The binder covered a face of bacterial ribosomal protein uL10 built from a short strand, the loops beside it and neighboring helices. This surface mixed exposed hydrophobic side chains with charged ones. All structures and outcomes here came from computational prediction, with no binding measured at the bench.

Target sequence: MPTAEKETRVRELTEAIARSKSIVLTNFTGMNVDLVTKMRRRLREAHVEYIVEKNTLTKLALAERGVQDLHPYLEGPTGIALGADEIAGAKVLADFAKEFEKPALKAAYVGGQLYDSDGIKILAQLPPREVLLGQLIGALRSPLQGFVGVLSGSLRQLVGTVDAIAKKKQG

Starting nanobody (VHH): QVQLVESGGGLVQPRGSLRLSCAASGFFDSIFEMSWYRQAPGKEREMVSTIEFEDGATNYSDSVKGRFTISRDNAKNTVYLHMNSLKPEDTAVYYCNALASYDDPWGQGTQVTVSS

Computed backbone of the complex, before any changes:
């Protein structure tokens, strides 16, 4: 069954996943080539690799990295965005999908956490890591605005409490 | 990286036939789909035909259905566009494109001219 070529493809994908901090799965059905080219360019500019591979091989690579939670989303035409930071892939893809109505965003795996399509939209609204750290530092300097002022949008990673999840929907 | 080389374009009489070839090289990337597009003067580039490599599924624009056939030579990573019953409206530059793992390259294009 696996040939030397398939083993190499799995190994290369496993290594790409290992160096990434975020994984976003997309469905590129219905995208013409001009859109795919434009999407890959925007992702590349944001230091996000975009990889197309057979779902069966992708499942093997994800399993080697302990990311089996994504397996149910690997059906049909799937592109894999691997970001060098936690947010860039989700943000570029969500902005792109808002502008062009494609691709469909299936799921994401960031910081050990699985996100569905709605969760990806929330991830896309998070400020860059450097801005989050600056907001946290500013919040610690303001006693009344401390952790509350940092919590607009998705709050989970800044506060680390159940209350942060409830506030995501308030925007 | 995958590189695409088109060939087979030229001048042909109406109702004639022509075969375009697109050879893919640089095979460390897997190719999932290859497509033919065309662009007539003053028009936007449009899809002509697509073939998926996993299952051989093909797709055609309405303007070429029944006249054009896309096929693949598994041994050569080469895709063909067999064009029959050619019309002056088929005159265009024909481009090959591949959806590969890490890239979606385009060929340089080959001119097809159907004279009246």
């Amino acid at each position: 069954m696996p040939t030397a070529e398939k083993e190499t493809r799995v190994r290369e994908l496993t290594e790409a996943i290992a160096r990434s901090k975020s994984i976003v799965l997309t469905n590129f059905t219905g995208m013409n080539v001009d859109l795919v080219t434009k999407m890959r360019r925007r992702l590349r500019e944001a230091h996000v690799e975009y990889i197309v591979e057979k779902n069966t091989l992708t499942k093997l690579a994800l399993a080697e990295r302990g990311v089996q939670d994504l397996h149910p989303y690997l059906e049909g035409p799937t592109g894999i965005a691997l970001g060098a930071d936690e947010i860039a892939g989700a943000k570029v893809l969500a902005d792109f999908a808002k502008e062009f109505e494609k691709p469909a965003l299936k799921a994401a795996y960031v910081g050990g956490q699985l996100y569905d399509s709605d969760g990806i939209k929330i991830l896309a609204q998070l400020p860059p890591r450097e801005v989050l750290l600056g907001q946290l530092i500013g919040a610690l300097r303001s006693p009344l605005q401390g952790f509350v002022g940092v919590l607009s949008g998705s709050l989970r990673q800044l506060v680390g409490t159940v209350d942060a999840i409830a506030k995501k929907k308030q925007g | 990286q995958v590189q695409l080389v088109e060939s087979g374009g030229g001048l042909v009489q109406p109702r004639g036939s022509l075969r375009l070839s697109c050879a893919a090289s640089g095979f460390f990337d897997s190719i999932f789909e290859m497509s033919w597009y065309r662009q007539a003067p003053g028009k936007e580039r449009e899809m002509v035909s697509t073939i998926e490599f996993e299952d051989g599924a093909t797709n055609y624009s309405d303007s070429v259905k029944g006249r054009f056939t896309i096929s693949r030579d598994n041994a050569k990573n080469t895709v063909y566009l067999h064009m029959n019953s050619l019309k002056p409206e088929d005159t265009a530059v024909y481009y090959c494109n591949a959806l590969a793992s890490y890239d979606d390259p385009w060929g340089q294009g080959t001119q097809v001219t159907v004279s009246s």

Residues are numbered sequentially along each chain, without an antibody numbering scheme. At the start, the binder's CDR3 lay against target R40, I51 and V52, its CDR1 reached target R9 and V52 through K54, and its framework met target V33 and D34.

## Mutant 1: S101E and D104E

The CDR3 swaps S101E and D104E reduced predicted binding. Binder S101 had hydrogen-bonded to target R40 and the V52 backbone, and binder D104 to target T37. The mutant could not be placed reliably, perhaps because the longer acids fitted poorly here, and the starting design remained the parent sequence.

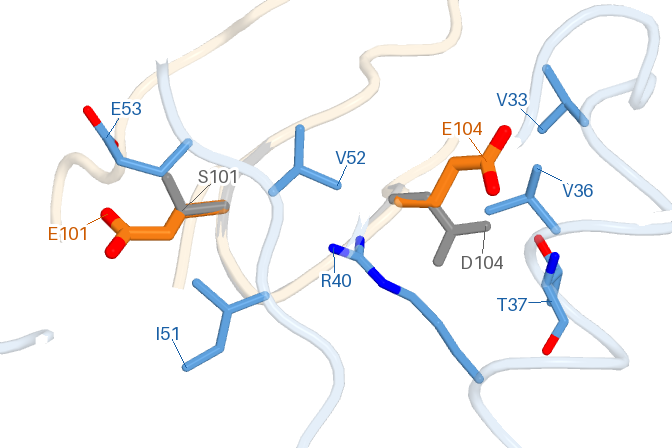
S101E and D104E overlaid on the earlier pose near target T37, R40 and V52, with old side chains gray, new ones orange and target residues blue. Dashes in these pictures mark polar contacts in a single prediction; some don't hold up in repeat predictions, and the text doesn't count them.

## Mutant 2: E54Y and D104N

The calculation strongly favored E54Y in CDR2 with D104N in CDR3. Position 54 left target K54 to rest on target P77, a natural partner for an aromatic ring. Binder N104 traded the aspartate's contacts with target V36, T37 and R40 for a hydrogen bond to R40, while binder L99 lost touch with target V52. Either swap could have driven the gain, and both entered the parent sequence.

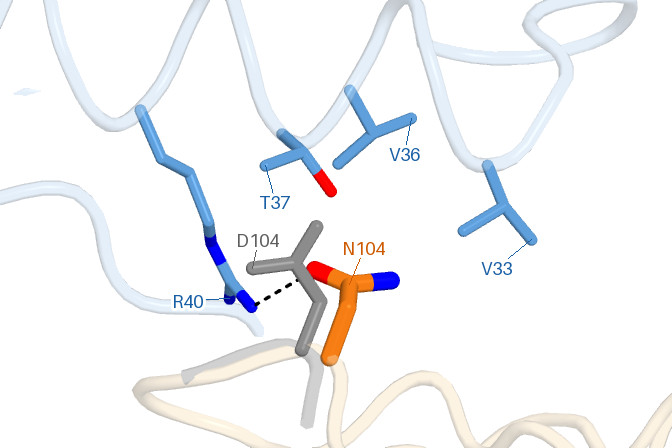
D104N beside target V33, V36, T37 and R40.

## Mutant 3: F28T, F32H and S101M

With F28T and F32H in CDR1 and S101M in CDR3, predicted binding was sharply reduced. Binder F28 had lain against target E5 and T8, binder F32 against target V52 through K54, and binder S101 had hydrogen-bonded to target R9, R40 and V52. No dependable pose emerged, so the damage could not be traced to one swap.

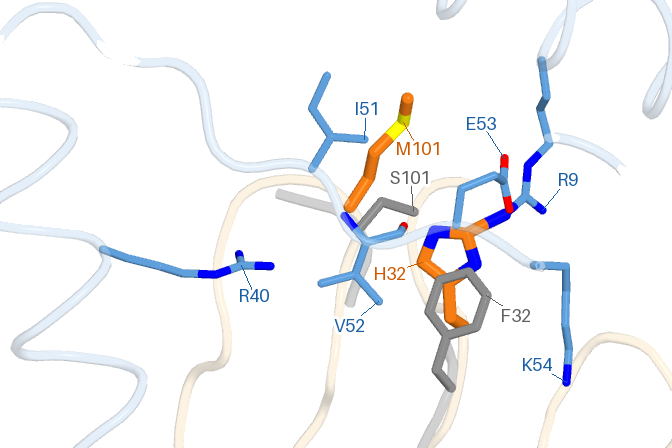
S101M and F32H near target R9, R40 and I51 through K54.

## Mutant 4: F28W

F28W alone, in CDR1, improved predicted binding and was retained. The contacts did not explain this, since the phenylalanine had touched target E5 and T8 and the tryptophan made no consistent contact. An effect on the loop's own shape was possible.

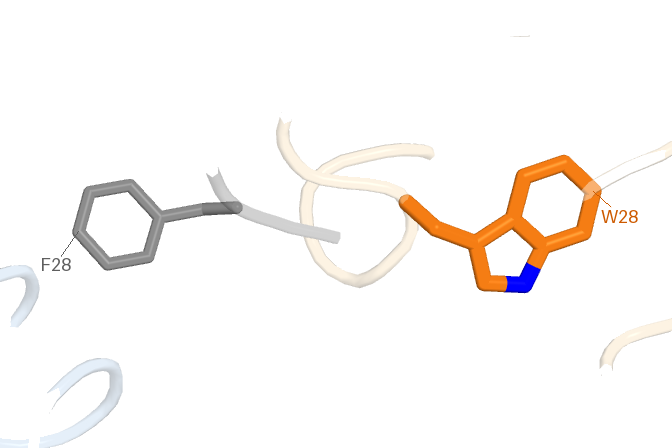
F28W, with the old binder overlaid on the new pose and no target residue near enough to draw.

## Mutant 5: F27Y, Y54W and Y102N

F27Y, Y54W and Y102N, one in each CDR, were heavily disfavored by the calculation. Binder F27 had touched target E5, and binder Y102 had covered target I51. Binder Y54 had rested on target G76 and P77, hydrogen-bonding to the G76 backbone. The mutant had no trustworthy pose; reshaping one ring and removing another may have spoiled the fit.

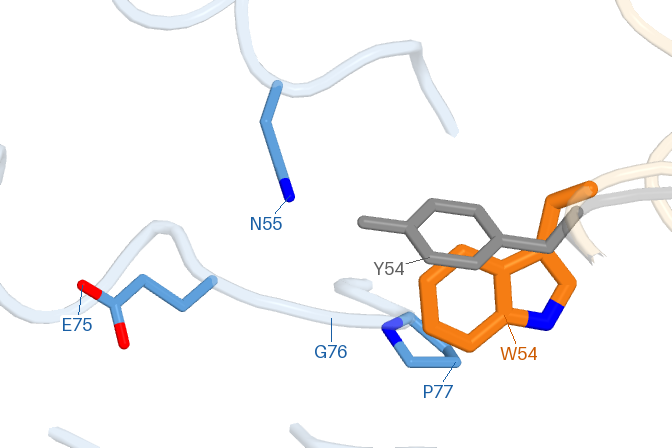
Y54W overlaid on the earlier pose beside target N55, E75, G76 and P77.

## Mutant 6: S30R

Predicted binding improved with S30R in CDR1, which joined the parent sequence. The serine had only grazed target R9. The arginine lay along R9 and formed a salt bridge with target E12, which presumably offset the cost of bringing two positive charges together.

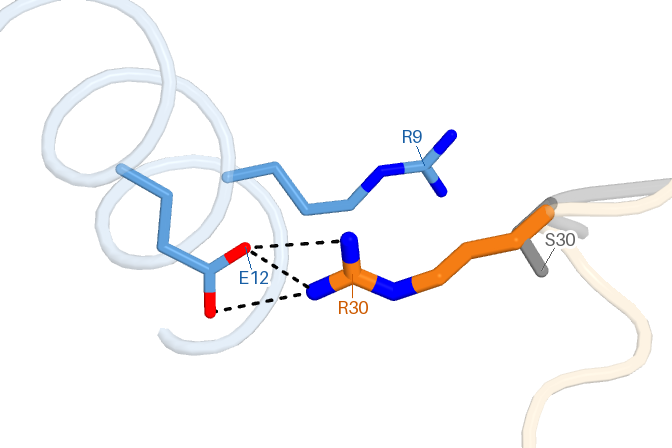
S30R with target R9 and E12.

## Mutant 7: E52L and S101T

E52L in CDR2 and S101T in CDR3 were favored by the calculation and carried forward. Binder E52 had lacked a stable partner, whereas the leucine reached target P77. Binder T101 preserved the serine's hydrogen bonds to target R40 and V52. The added hydrophobic contact was a plausible explanation, though neither swap was tested alone.

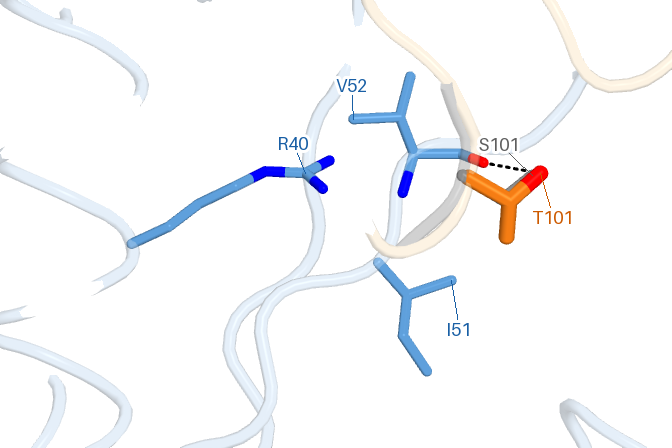
S101T beside target R40, I51 and V52.

## Mutant 8: G56D and A100T

G56D in CDR2 and A100T in CDR3 improved predicted binding, and both were kept. Position 56 had no lasting target contact before or after, and position 100 kept its backbone hydrogen bond to target R40. Binder Y102 lost its backbone bond to R40, and binder N104 its contact with target V33. These changes offered no account of the gain.

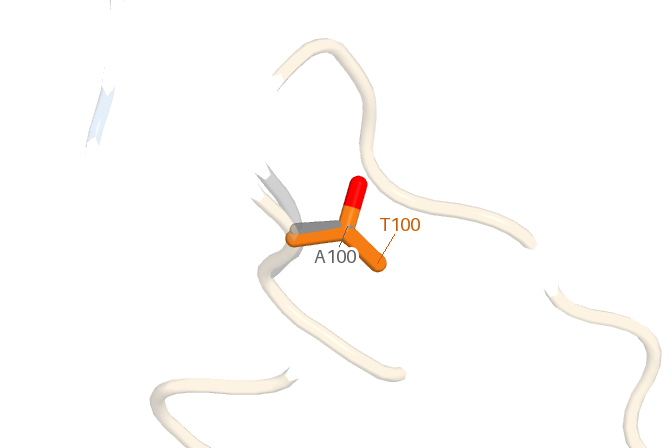
A100T, with no target residue close enough to be shown.

## Mutant 9: E33M, M34V and D103E

The calculation favored E33M and M34V in CDR1 with D103E in CDR3, and all three passed into the parent sequence. Binder E33 had just brushed target M31, but the methionine nestled against target F28, M31, N32 and V33. Binder V34 made only glancing contact with target V33, and E103 kept the backbone bond to target R40.

Nearby, binder S35 gained packing and a hydrogen bond at target V33, and binder Y37 bonded to target N32. Binder Y37 and W106 stopped packing against target V33, and binder D29 left target M1. Replacing an acid with a greasy side chain on this largely nonpolar patch probably helped, although that swap was not isolated.

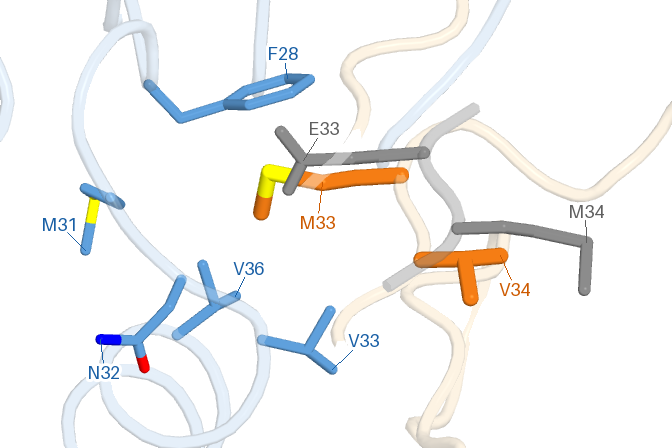
E33M and M34V near target F28, M31, N32, V33 and V36.

## Mutant 10: F32M and S35R

The CDR1 swaps F32M and S35R greatly reduced predicted binding. Binder F32 had spanned target V52 through K54, and binder S35 had sat against target V33, bonded to its backbone. No reliable pose remained. Losing the flat ring or crowding an arginine into the serine's place could each have been responsible.

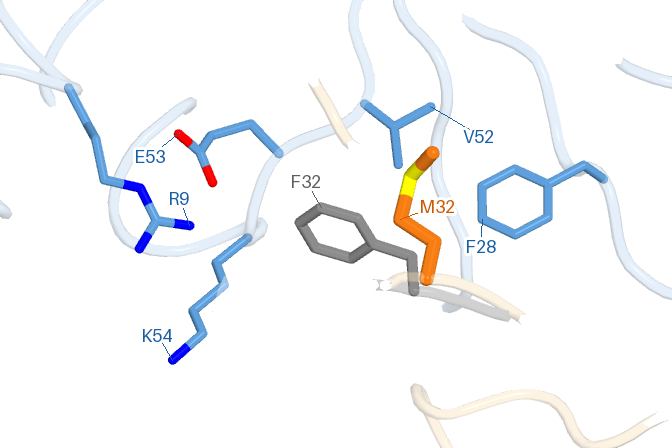
F32M overlaid on the earlier pose near target R9, F28 and V52 through K54.

## Mutant 11: L99F and E103K

L99F and E103K, both in CDR3, were strongly disfavored by the calculation. Binder F99 kept the leucine's contacts with target F28, V33, V36 and V52 and added R40 and Y50. However, binder F32 lost target K54, binder M33 shifted from target F28 toward V36, and binder Y37 lost its bond to the target V33 backbone. The larger ring may have displaced its neighbors. Binder K103 still bonded to target R40 through its backbone, but its positive charge may have been unwelcome there.

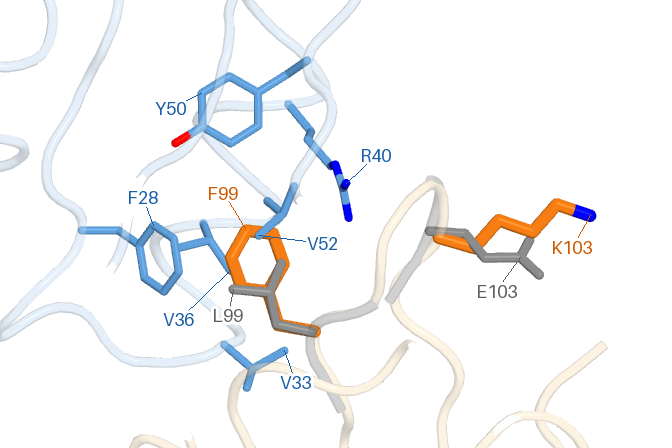
L99F and E103K with target F28, V33, V36, R40, Y50 and V52.

## Mutant 12: R30S

Reverting CDR1 with R30S left predicted binding essentially unchanged, and the parent sequence kept its arginine. The serine replaced the salt bridge to target E12 and the like-charge contact with target R9 with a hydrogen bond to R9. The arginine's earlier advantage apparently depended on the surrounding sequence.

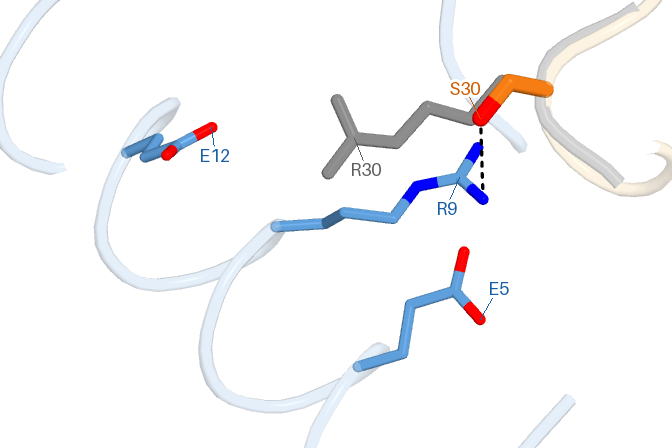
R30S near target E5, R9 and E12.

## Mutant 13: F32V and V34L

Predicted binding was much reduced by F32V and V34L in CDR1. Binder V32 touched target F28 and V52 but no longer reached E53 and K54, while L34, like the valine before it, merely skimmed target V33. Binder M33 lost target F28, and binder Y37 its bond to the target V33 backbone. Valine was probably too small to stand in for the ring.

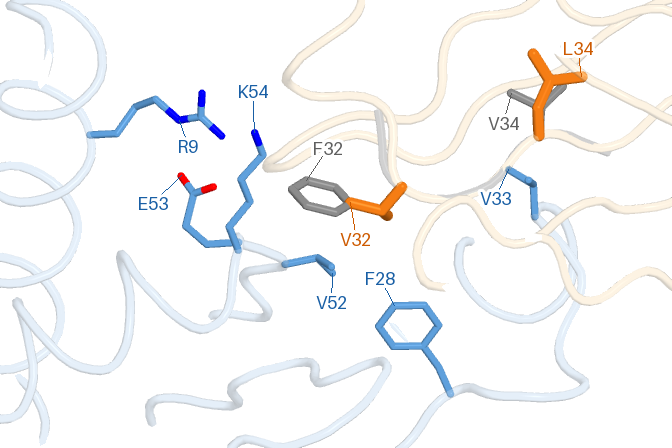
F32V and V34L near target F28, V33 and V52 through K54.

## Mutant 14: F27Y and T101N

F27Y in CDR1 with T101N in CDR3 made no appreciable difference to predicted binding and was not adopted. Binder Y27 loosened the contact with target E5. Binder N101 kept the bonds to target R40 and V52 and added one to E53, while binder R30 lost its salt bridge to target E12. Gains and losses may have cancelled.

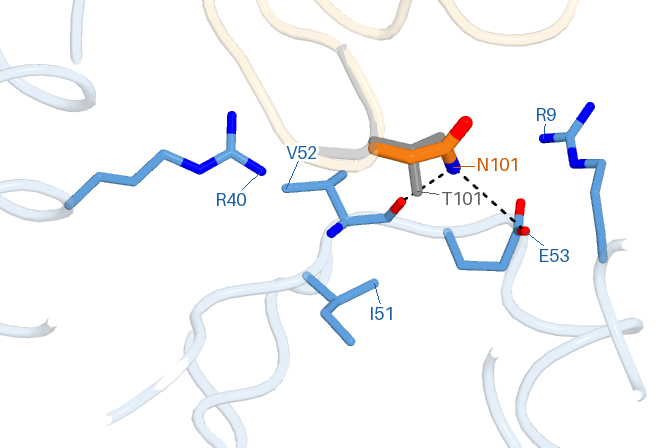
T101N beside target R9, R40, I51, V52 and E53.

## Mutant 15: F32V and A98F

F32V in CDR1 with A98F in CDR3 reduced predicted binding severely. Binder V32 again touched target F28 and V52 while giving up E53 and K54, and binder L99 lost target V52. Position 98 scarcely met target V33 as either residue. A second large loss with F32V pointed toward that swap, though it never appeared alone.

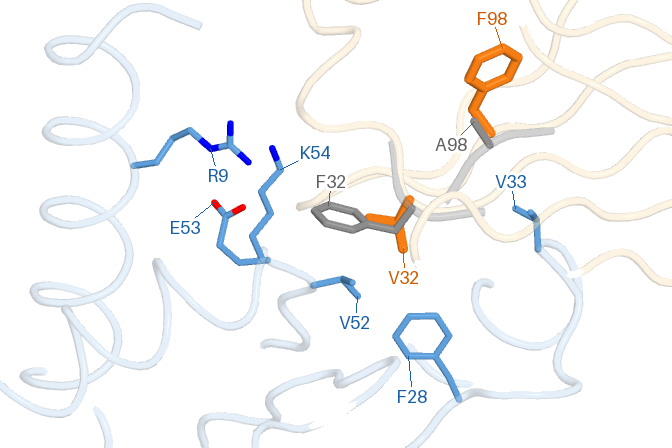
F32V and A98F near target F28, V33 and V52 through K54.

## What the target wants

The best design was mutant 9, with a confidently modelled interface and far better predicted binding than the start. It carried F28W, S30R, E33M, M34V, E52L, E54Y, G56D, A100T, S101T, D103E and D104N.

Final sequence: QVQLVESGGGLVQPRGSLRLSCAASGFWDRIFMVSWYRQAPGKEREMVSTILFYDDATNYSDSVKGRFTISRDNAKNTVYLHMNSLKPEDTAVYYCNALTTYENPWGQGTQVTVSS

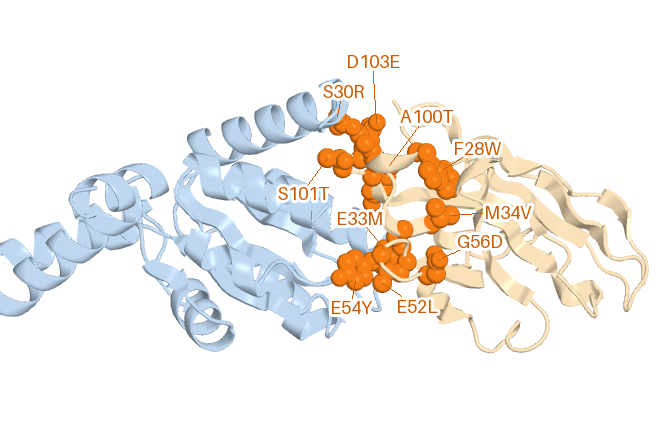
The final complex, with the target pale blue, the binder pale orange and side chains that differ from the start as orange spheres.

The predictions favored a hydrophobic center, with binder M33 and L99 against target F28 and V33, and binder F32 across target V52 through K54. Binder L52 and Y54 covered target P77, and binder Y102 covered target I51. CDR3 held target R40 and V52 largely through backbone hydrogen bonds, with serine, threonine or asparagine accommodated at 101. Binder S35, Y37 and N104 supplied hydrogen bonds around target V33, and binder R45 paired with target D34. At the edge, tryptophan was favored at binder position 28, while position 30 ultimately accepted arginine or serine.

The predictions argued most consistently against replacing binder F32. They also cautioned against long side chains at 101, arginine at 35, extra bulk at 54 or 99, loss of the ring at 102 and lysine at 103, though all of these were seen only alongside other swaps.